The target is a MazG-like nucleotide pyrophosphohydrolase from Caudoviricetes, possibly just one domain of it: MNTNEHLLLDIENTANTLRNYLEEAERNAKRTLEAMSAGKYINTTGFGALGHQLPFDLAVTTERLAGLVKMAQLAGLTEEQIQTAYENGAIGMSARFERDRRAAEEA

The starting binder is a nanobody, numbered sequentially rather than by an antibody scheme: QVQLVESGGGLVQAGGSLRLSCAASGFIFILYNMYWYRQAPGKEREWVAAINSGGDYTEYADSVKGRFTISRDNAKNTVYLQMNSLKPEDTAVYYCYVYISGSYWGQGTQVTVSA

Predicted starting complex, target first:
Amino acid sequence: MNTNEHLLLDIENTANTLRNYLEEAERNAKRTLEAMSAGKYINTTGFGALGHQLPFDLAVTTERLAGLVKMAQLAGLTEEQIQTAYENGAIGMSARFERDRRAAEEA
Amino acid sequence: QVQLVESGGGLVQAGGSLRLSCAASGFIFILYNMYWYRQAPGKEREWVAAINSGGDYTEYADSVKGRFTISRDNAKNTVYLQMNSLKPEDTAVYYCYVYISGSYWGQGTQVTVSA
């Protein structure tokens, strides 16, 4: 696998990691809003192992993704190729399969 | 230009096995999910199997689960369909498919399973 293919796979994997952190952040916010609505103490102990580290992990993963995108642009990869690698990681495998199968049936 | 070339089809007795290959070119293969479809005479083309770009996640039509295995070799730009325990109902033209900014189909390879 050449350097450009490694960059694209790194973008995909980093986008998937970022998606996972964003989903955890959404779950934590939802639990917080539910506790506030019930008039309960907000306890973050039940958040995932990364609960108090999550803002740092989001920032680091975002910066890594930005750096990989920049390297891919400098390597001459197209915007379409970079966007496709990002989408492969960010939108989930089942959703992408469904989209492509729908296109095949419509063709 | 995008090209998909299937091979490995043929005539086989029920219970037998075949391995189909699809050689891909003209696009960055590792970015794209790959699919197998088939079309029996007088029927609509139907999805058979899917494999994601990384090769680590697969899905199958219920009619082929446990008998067919999709795989890919990203170093060779090739996707495979291992077909085991073949039945006469599996008789069809098998197509390789990719979606990039539009749909691309191979020309197909004939699989015929005799009773």

Structures and outcomes alike are computed, so every statement about binding here rests on prediction rather than experiment.

The first variant, Y57->I in CDR2 with I100->Y in CDR3, is predicted to destabilize the complex. The binder's Y57 lies against the target's M93 and F97, whereas isoleucine keeps only M93. Position 100 just grazes the target's E80 with either side chain, so the lost aromatic contact is the likelier cause.

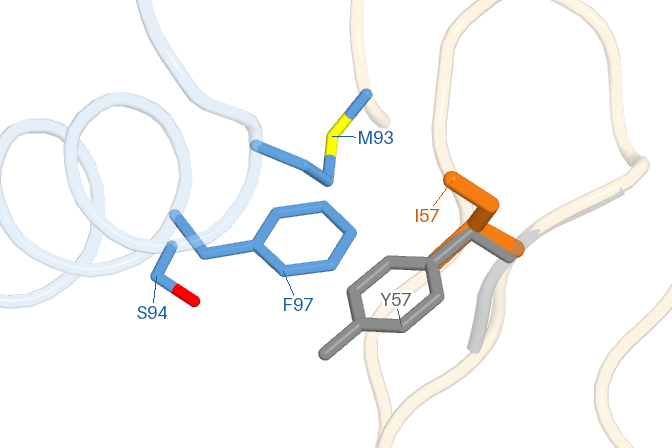
Y57->I beside the target's M93, S94 and F97, with the old side chain gray, the new one orange and target residues blue. The close-ups each come from a single predicted structure, whose polar contacts are dashed; only those that persist from model to model count as bonds in the text.

With I28->N in CDR1 and N52->W in CDR2, predicted binding is reduced. I28 rests on the target's L8 and Q81, but the polar asparagine hardly reaches L8. Tryptophan keeps the target's M93 and F97 and adds R96, which may not make up for the missing hydrophobic contact.

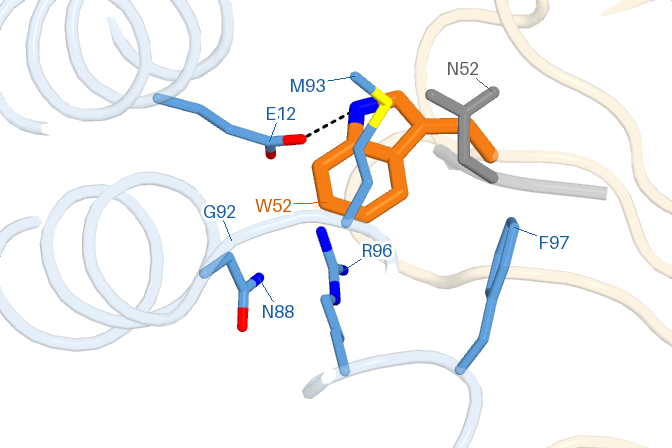
N52->W near the target's M93, R96 and F97.

Pairing G54->F with Y57->G, both in CDR2, is expected to enhance affinity. G54 has no lasting contact, while phenylalanine settles against the target's L9 and E12. Glycine at 57 largely gives up M93 and F97 on the target, so the newly covered surface plausibly outweighs that loss. Both mutations enter the running best.

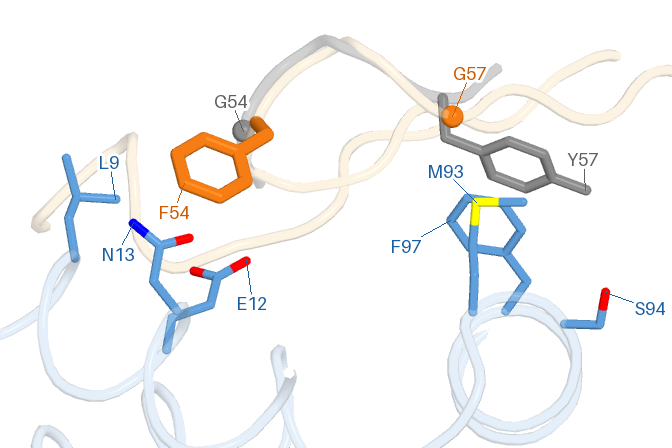
G54->F and Y57->G with the target's L9, E12, M93 and F97.

I28->L and L31->F in CDR1 give a large predicted loss, and the variant cannot be placed reliably. L31 normally nestles among the target's L8, Q81, T84 and A85, its backbone hydrogen-bonded to N88. A phenyl ring may be too bulky there, though the change at 28 could also contribute.

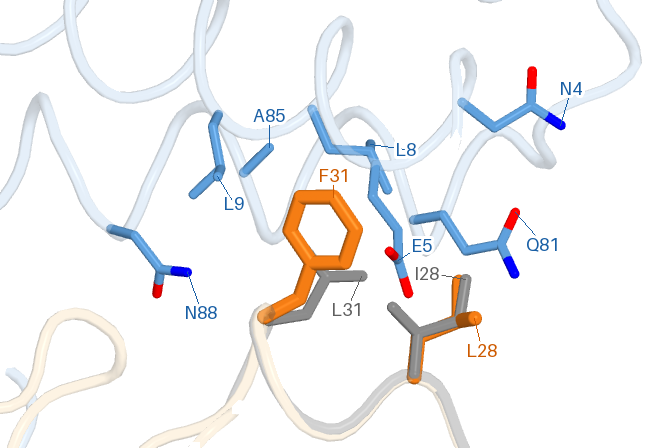
L31->F and I28->L, laid onto the earlier design's pose, near the target's L8, Q81, A85 and N88.

Predicted binding falls sharply with I30->Q and Y35->I in CDR1. Y35 contacts the target's F97 and hydrogen-bonds to D100; isoleucine touches D100 and R101 but loses both F97 and the bond. Position 30 shifts from the target's E5 to L9, and the binder's L31, N52 and F54 shed contacts, suggesting a wider disturbance.

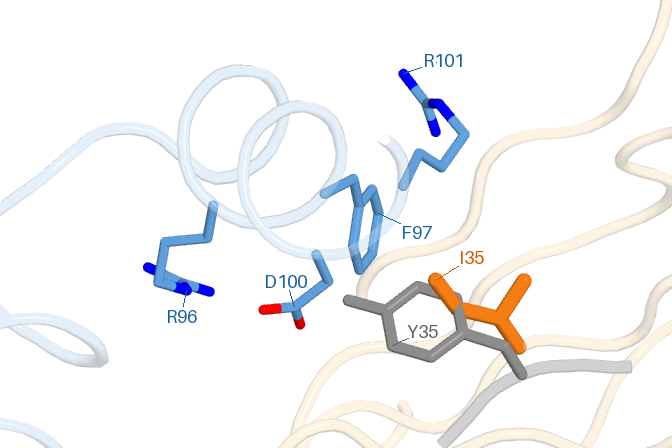
Y35->I among the target's F97, D100 and R101.

The CDR3 pair I100->L and S101->F is predicted to destabilize the complex. Both original residues only brush the target's E80. Leucine loses that touch and phenylalanine leans on the glutamate, probably a poor partner for a nonpolar ring.

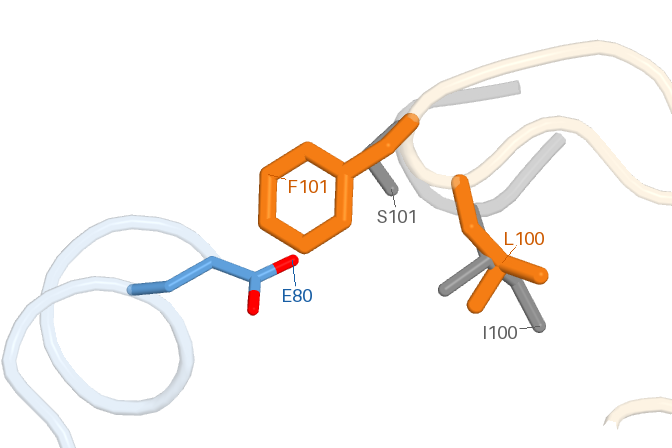
S101->F and I100->L next to the target's E80.

N52->S with S101->D is expected to reduce affinity. Serine keeps the target's M93 and F97, while aspartate brings a possibly unwelcome negative charge near its E80. The binder's N33 gains a hydrogen bond to the target's D100, but those from S53 to the target's E12 and from E59 to its S94 disappear.

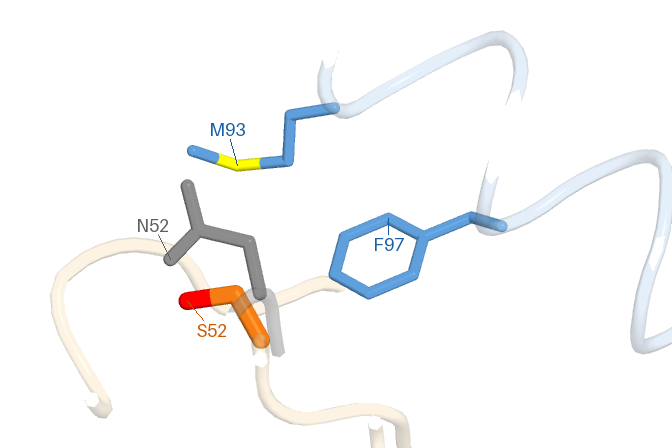
N52->S beside the target's M93 and F97.

For Y32->K in CDR1 with S101->Y, the result is a predicted loss. Y32 lies on the target's T84, whereas lysine finds no stable partner, and tyrosine at 101 stays peripheral. The binder's I28 and L31 also lose contacts, so the ring at 32 may help seat the loop.

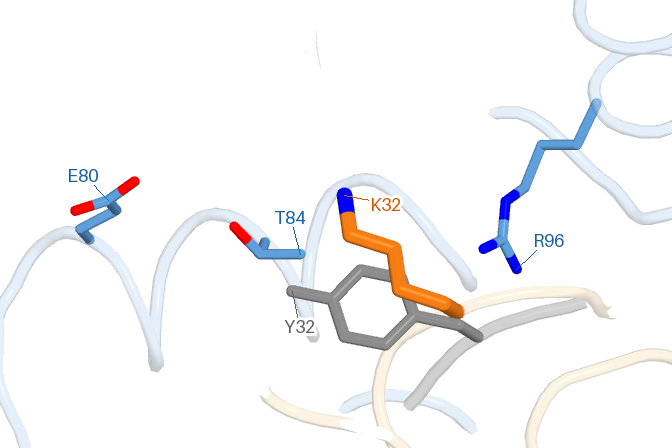
Y32->K near the target's E80, T84 and R96.

Y35->D with S101->Y is predicted to destabilize the complex severely, leaving no trustworthy model of it. Aspartate would remove the ring that meets the target's F97 and put a negative charge beside its D100. That seems more damaging than the change at the marginal position 101.

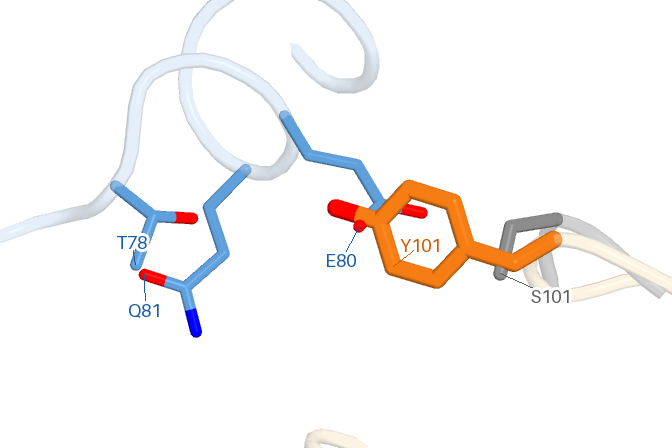
S101->Y, laid onto the earlier design's pose, near the target's T78, E80 and Q81.

Predicted binding is reduced by Y32->S together with T58->I in CDR2. Serine gives up the target's T84 and only skims R96, while position 58 loses its faint contact with the target's M93 and F97. The binder's L31 gains a backbone hydrogen bond to R96, but I28 again leaves the target's L8, consistent with Y32 supporting CDR1.

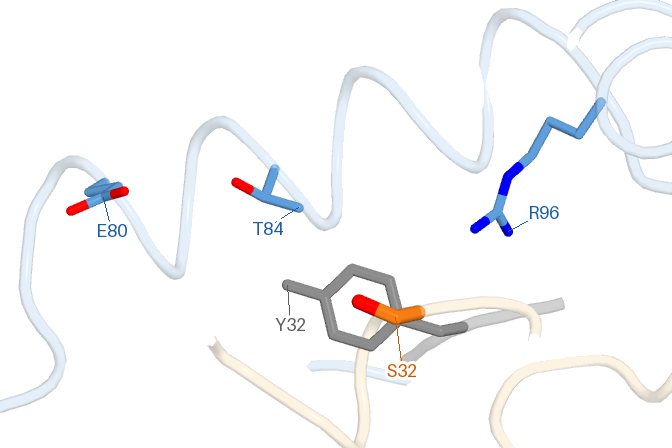
Y32->S with the target's E80, T84 and R96.

Y35->F with S103->A in CDR3 leaves predicted binding essentially unchanged, and neither is kept. Phenylalanine retains the target's F97 and D100 and adds R101, while the binder's position 103 remains marginal. The tyrosine hydroxyl looks dispensable, perhaps because the binder's N33 takes over the hydrogen bond to D100.

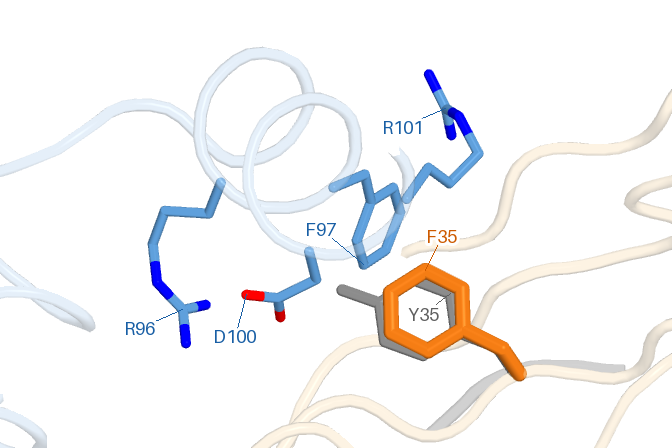
Y35->F among the target's F97, D100 and R101.

Combining Y32->L with Y97->W in CDR3 brings a large predicted loss, with no dependable binding geometry. The binder's Y97 rests against the target's A104 and hydrogen-bonds to its backbone. Tryptophan may crowd that spot, but the ring at 32 is gone too, so the cause is unresolved.

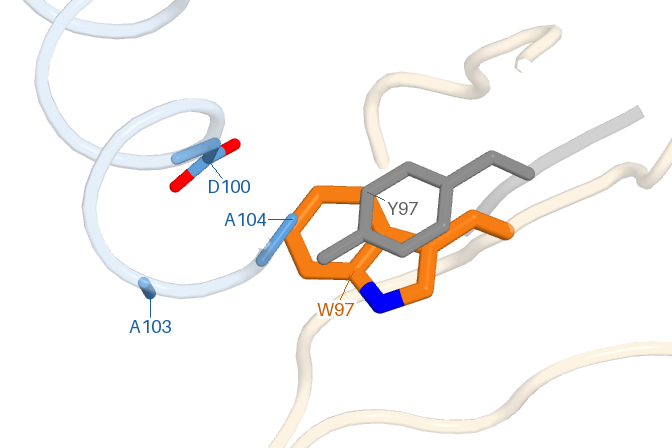
Y97->W near the target's D100, A103 and A104.

N52->S alone makes no real difference to predicted binding and is not adopted. Serine meets the target's M93 and F97 as asparagine does, and the binder's N33 again bonds to the target's D100. This points to S101->D as the liability in the earlier pairing.

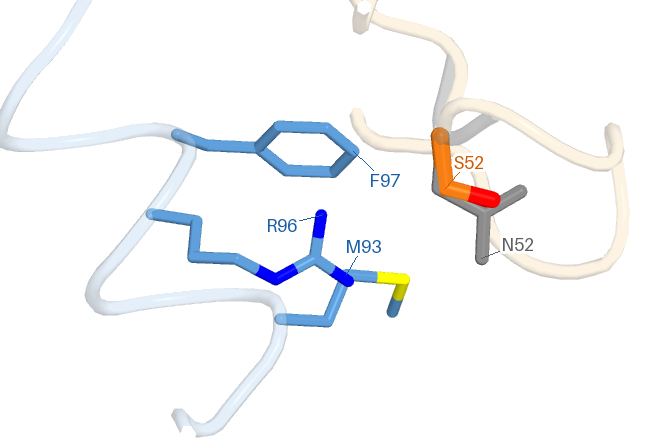
N52->S with the target's M93, R96 and F97.

G57->D with Y99->R in CDR3 is expected to reduce affinity. Aspartate picks up the target's M93, and arginine keeps the tyrosine's contacts with its D100 and A103. However, the new arginine sits close to the target's own R99, so repulsion is a plausible explanation.

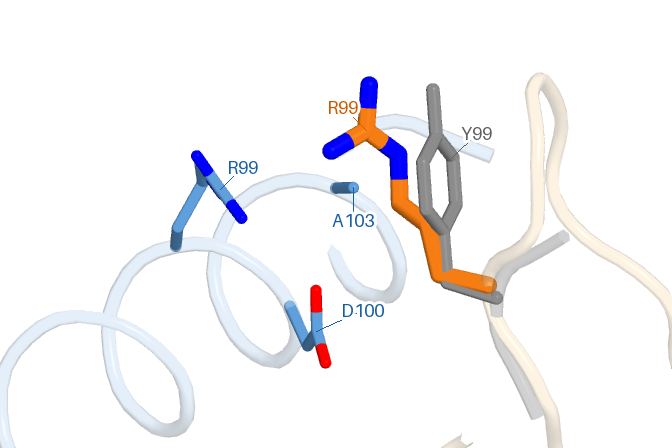
The binder's Y99->R beside the target's R99, D100 and A103.

Removing hydroxyls through Y32->F and Y97->F gives a predicted loss. The rings still meet the target's T84 and A104, respectively, but position 97 can no longer hydrogen-bond to the A104 backbone. That bond is the visible casualty, although the two mutations are not separated.

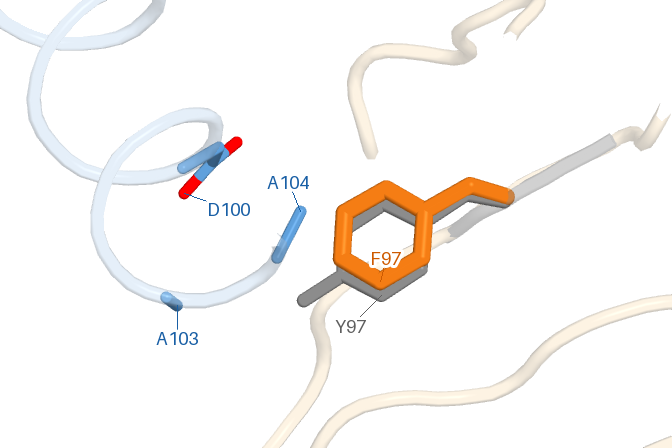
Y97->F near the target's D100, A103 and A104.

I28->Y with D56->S in CDR2 is predicted to stabilize the complex. Tyrosine covers the target's L8 and Q81 as isoleucine does, and position 56 makes no lasting contact either way. The new contacts arise elsewhere: the binder's F54 extends to the target's M1 and L8, and S53 hydrogen-bonds to its N88. Either mutation might help the loops settle, and both join the running best.

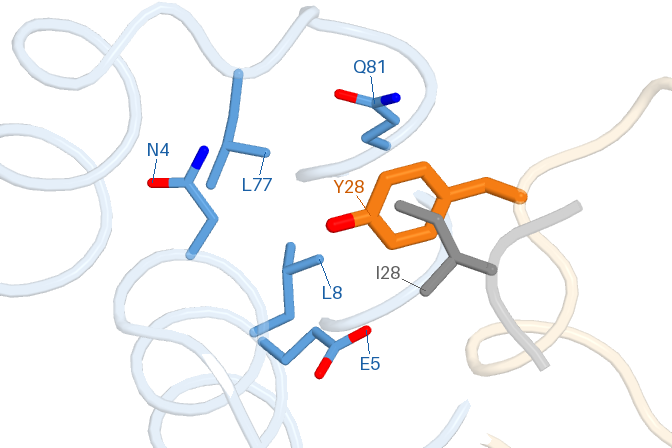
I28->Y near the target's E5, L8, L77 and Q81.

With Y99->W alone, predicted binding is about the same, so the tyrosine stays. Tryptophan keeps the target's A103 but lets go of D100, suggesting that this site tolerates a larger ring without rewarding it.

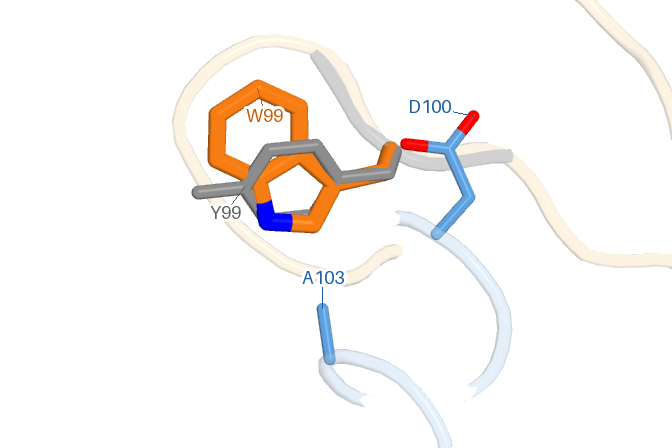
Y99->W beside the target's D100 and A103.

I30->K with Y35->H is expected to reduce affinity greatly. Lysine forms a salt bridge with the target's E5 but loses M1, and histidine preserves both the F97 contact and the hydrogen bond to D100. Meanwhile the binder's S53 loses its bonds to the target's E12 and N88, and F54 leaves M1. Reasonable local chemistry apparently comes at the expense of CDR2.

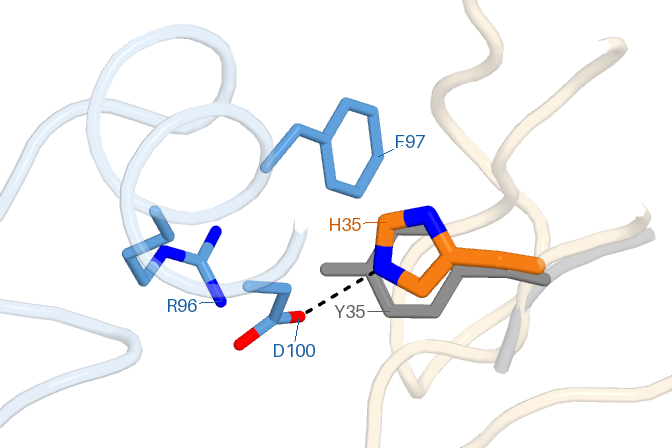
Y35->H with the target's R96, F97 and D100.

When N52->S is made on the running best that now carries Y28 and S56, predicted binding is improved, and the mutation is kept. Its own contacts with the target's M93 and F97 are unchanged. The neighboring S53 trades the target's N88 for a hydrogen bond to R96, and the binder's E59 loses its bond to the target's S94. That exchange does not clearly explain the gain, but the mutation's value evidently depends on its background.

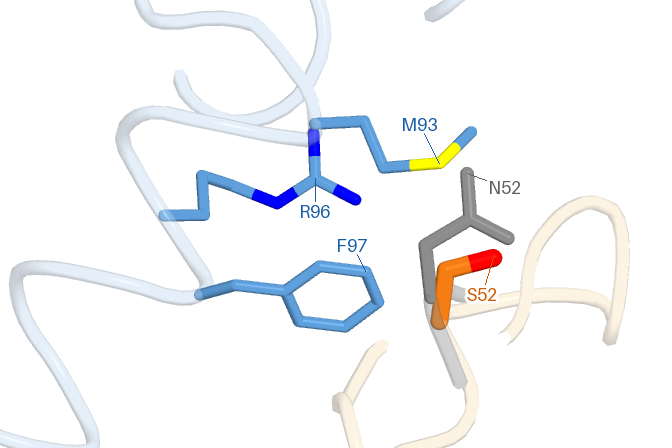
N52->S next to the target's M93, R96 and F97.

The best design overall carries I28->Y, N52->S, G54->F, D56->S and Y57->G. Its modelled interface is confident, and its predicted binding is far better than at the start: QVQLVESGGGLVQAGGSLRLSCAASGFYFILYNMYWYRQAPGKEREWVAAISSFGSGTEYADSVKGRFTISRDNAKNTVYLQMNSLKPEDTAVYYCYVYISGSYWGQGTQVTVSA

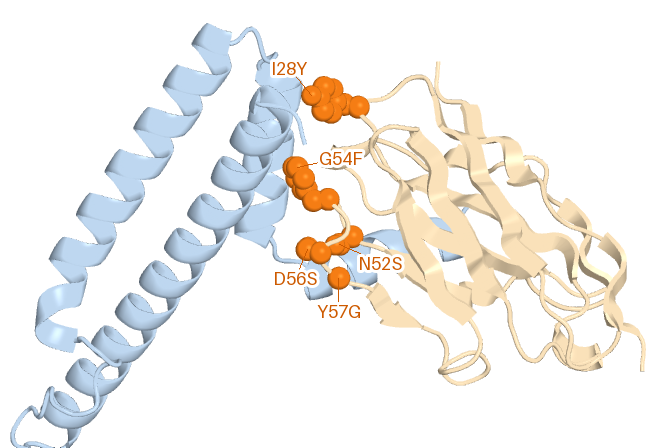
The final complex, target pale blue and binder pale orange, with side chains that differ from the start as orange spheres.

The predictions favor hydrophobic cover for the target's N-terminal segment, from M1 to E12, supplied by the binder's Y28, I30 and F54. Beside them, the binder's L31 fits between the target's L8 and A85, and Y32 rests on T84. Around the target's M93 to R101, they favor tyrosine or phenylalanine at binder position 35, small residues at 50 and 52, and hydrogen bonds from N33 and S53. The binder's E59 pairs with the target's R101, which W47 also contacts. At the target's A103 and A104, they favor aromatic side chains: Y97 with its hydroxyl, tyrosine or tryptophan at 99, and the framework's Y37 and W105.

The cautions come from paired mutations and are therefore less certain. On the binder, the predictions argue against polar replacements for I30, extra bulk at 31 or 97, replacing Y32, and isoleucine, aspartate or histidine at 35. They also disfavor like charges near the target's E80, R99 and D100, and give no reason to enlarge the binder's peripheral positions 100 and 101.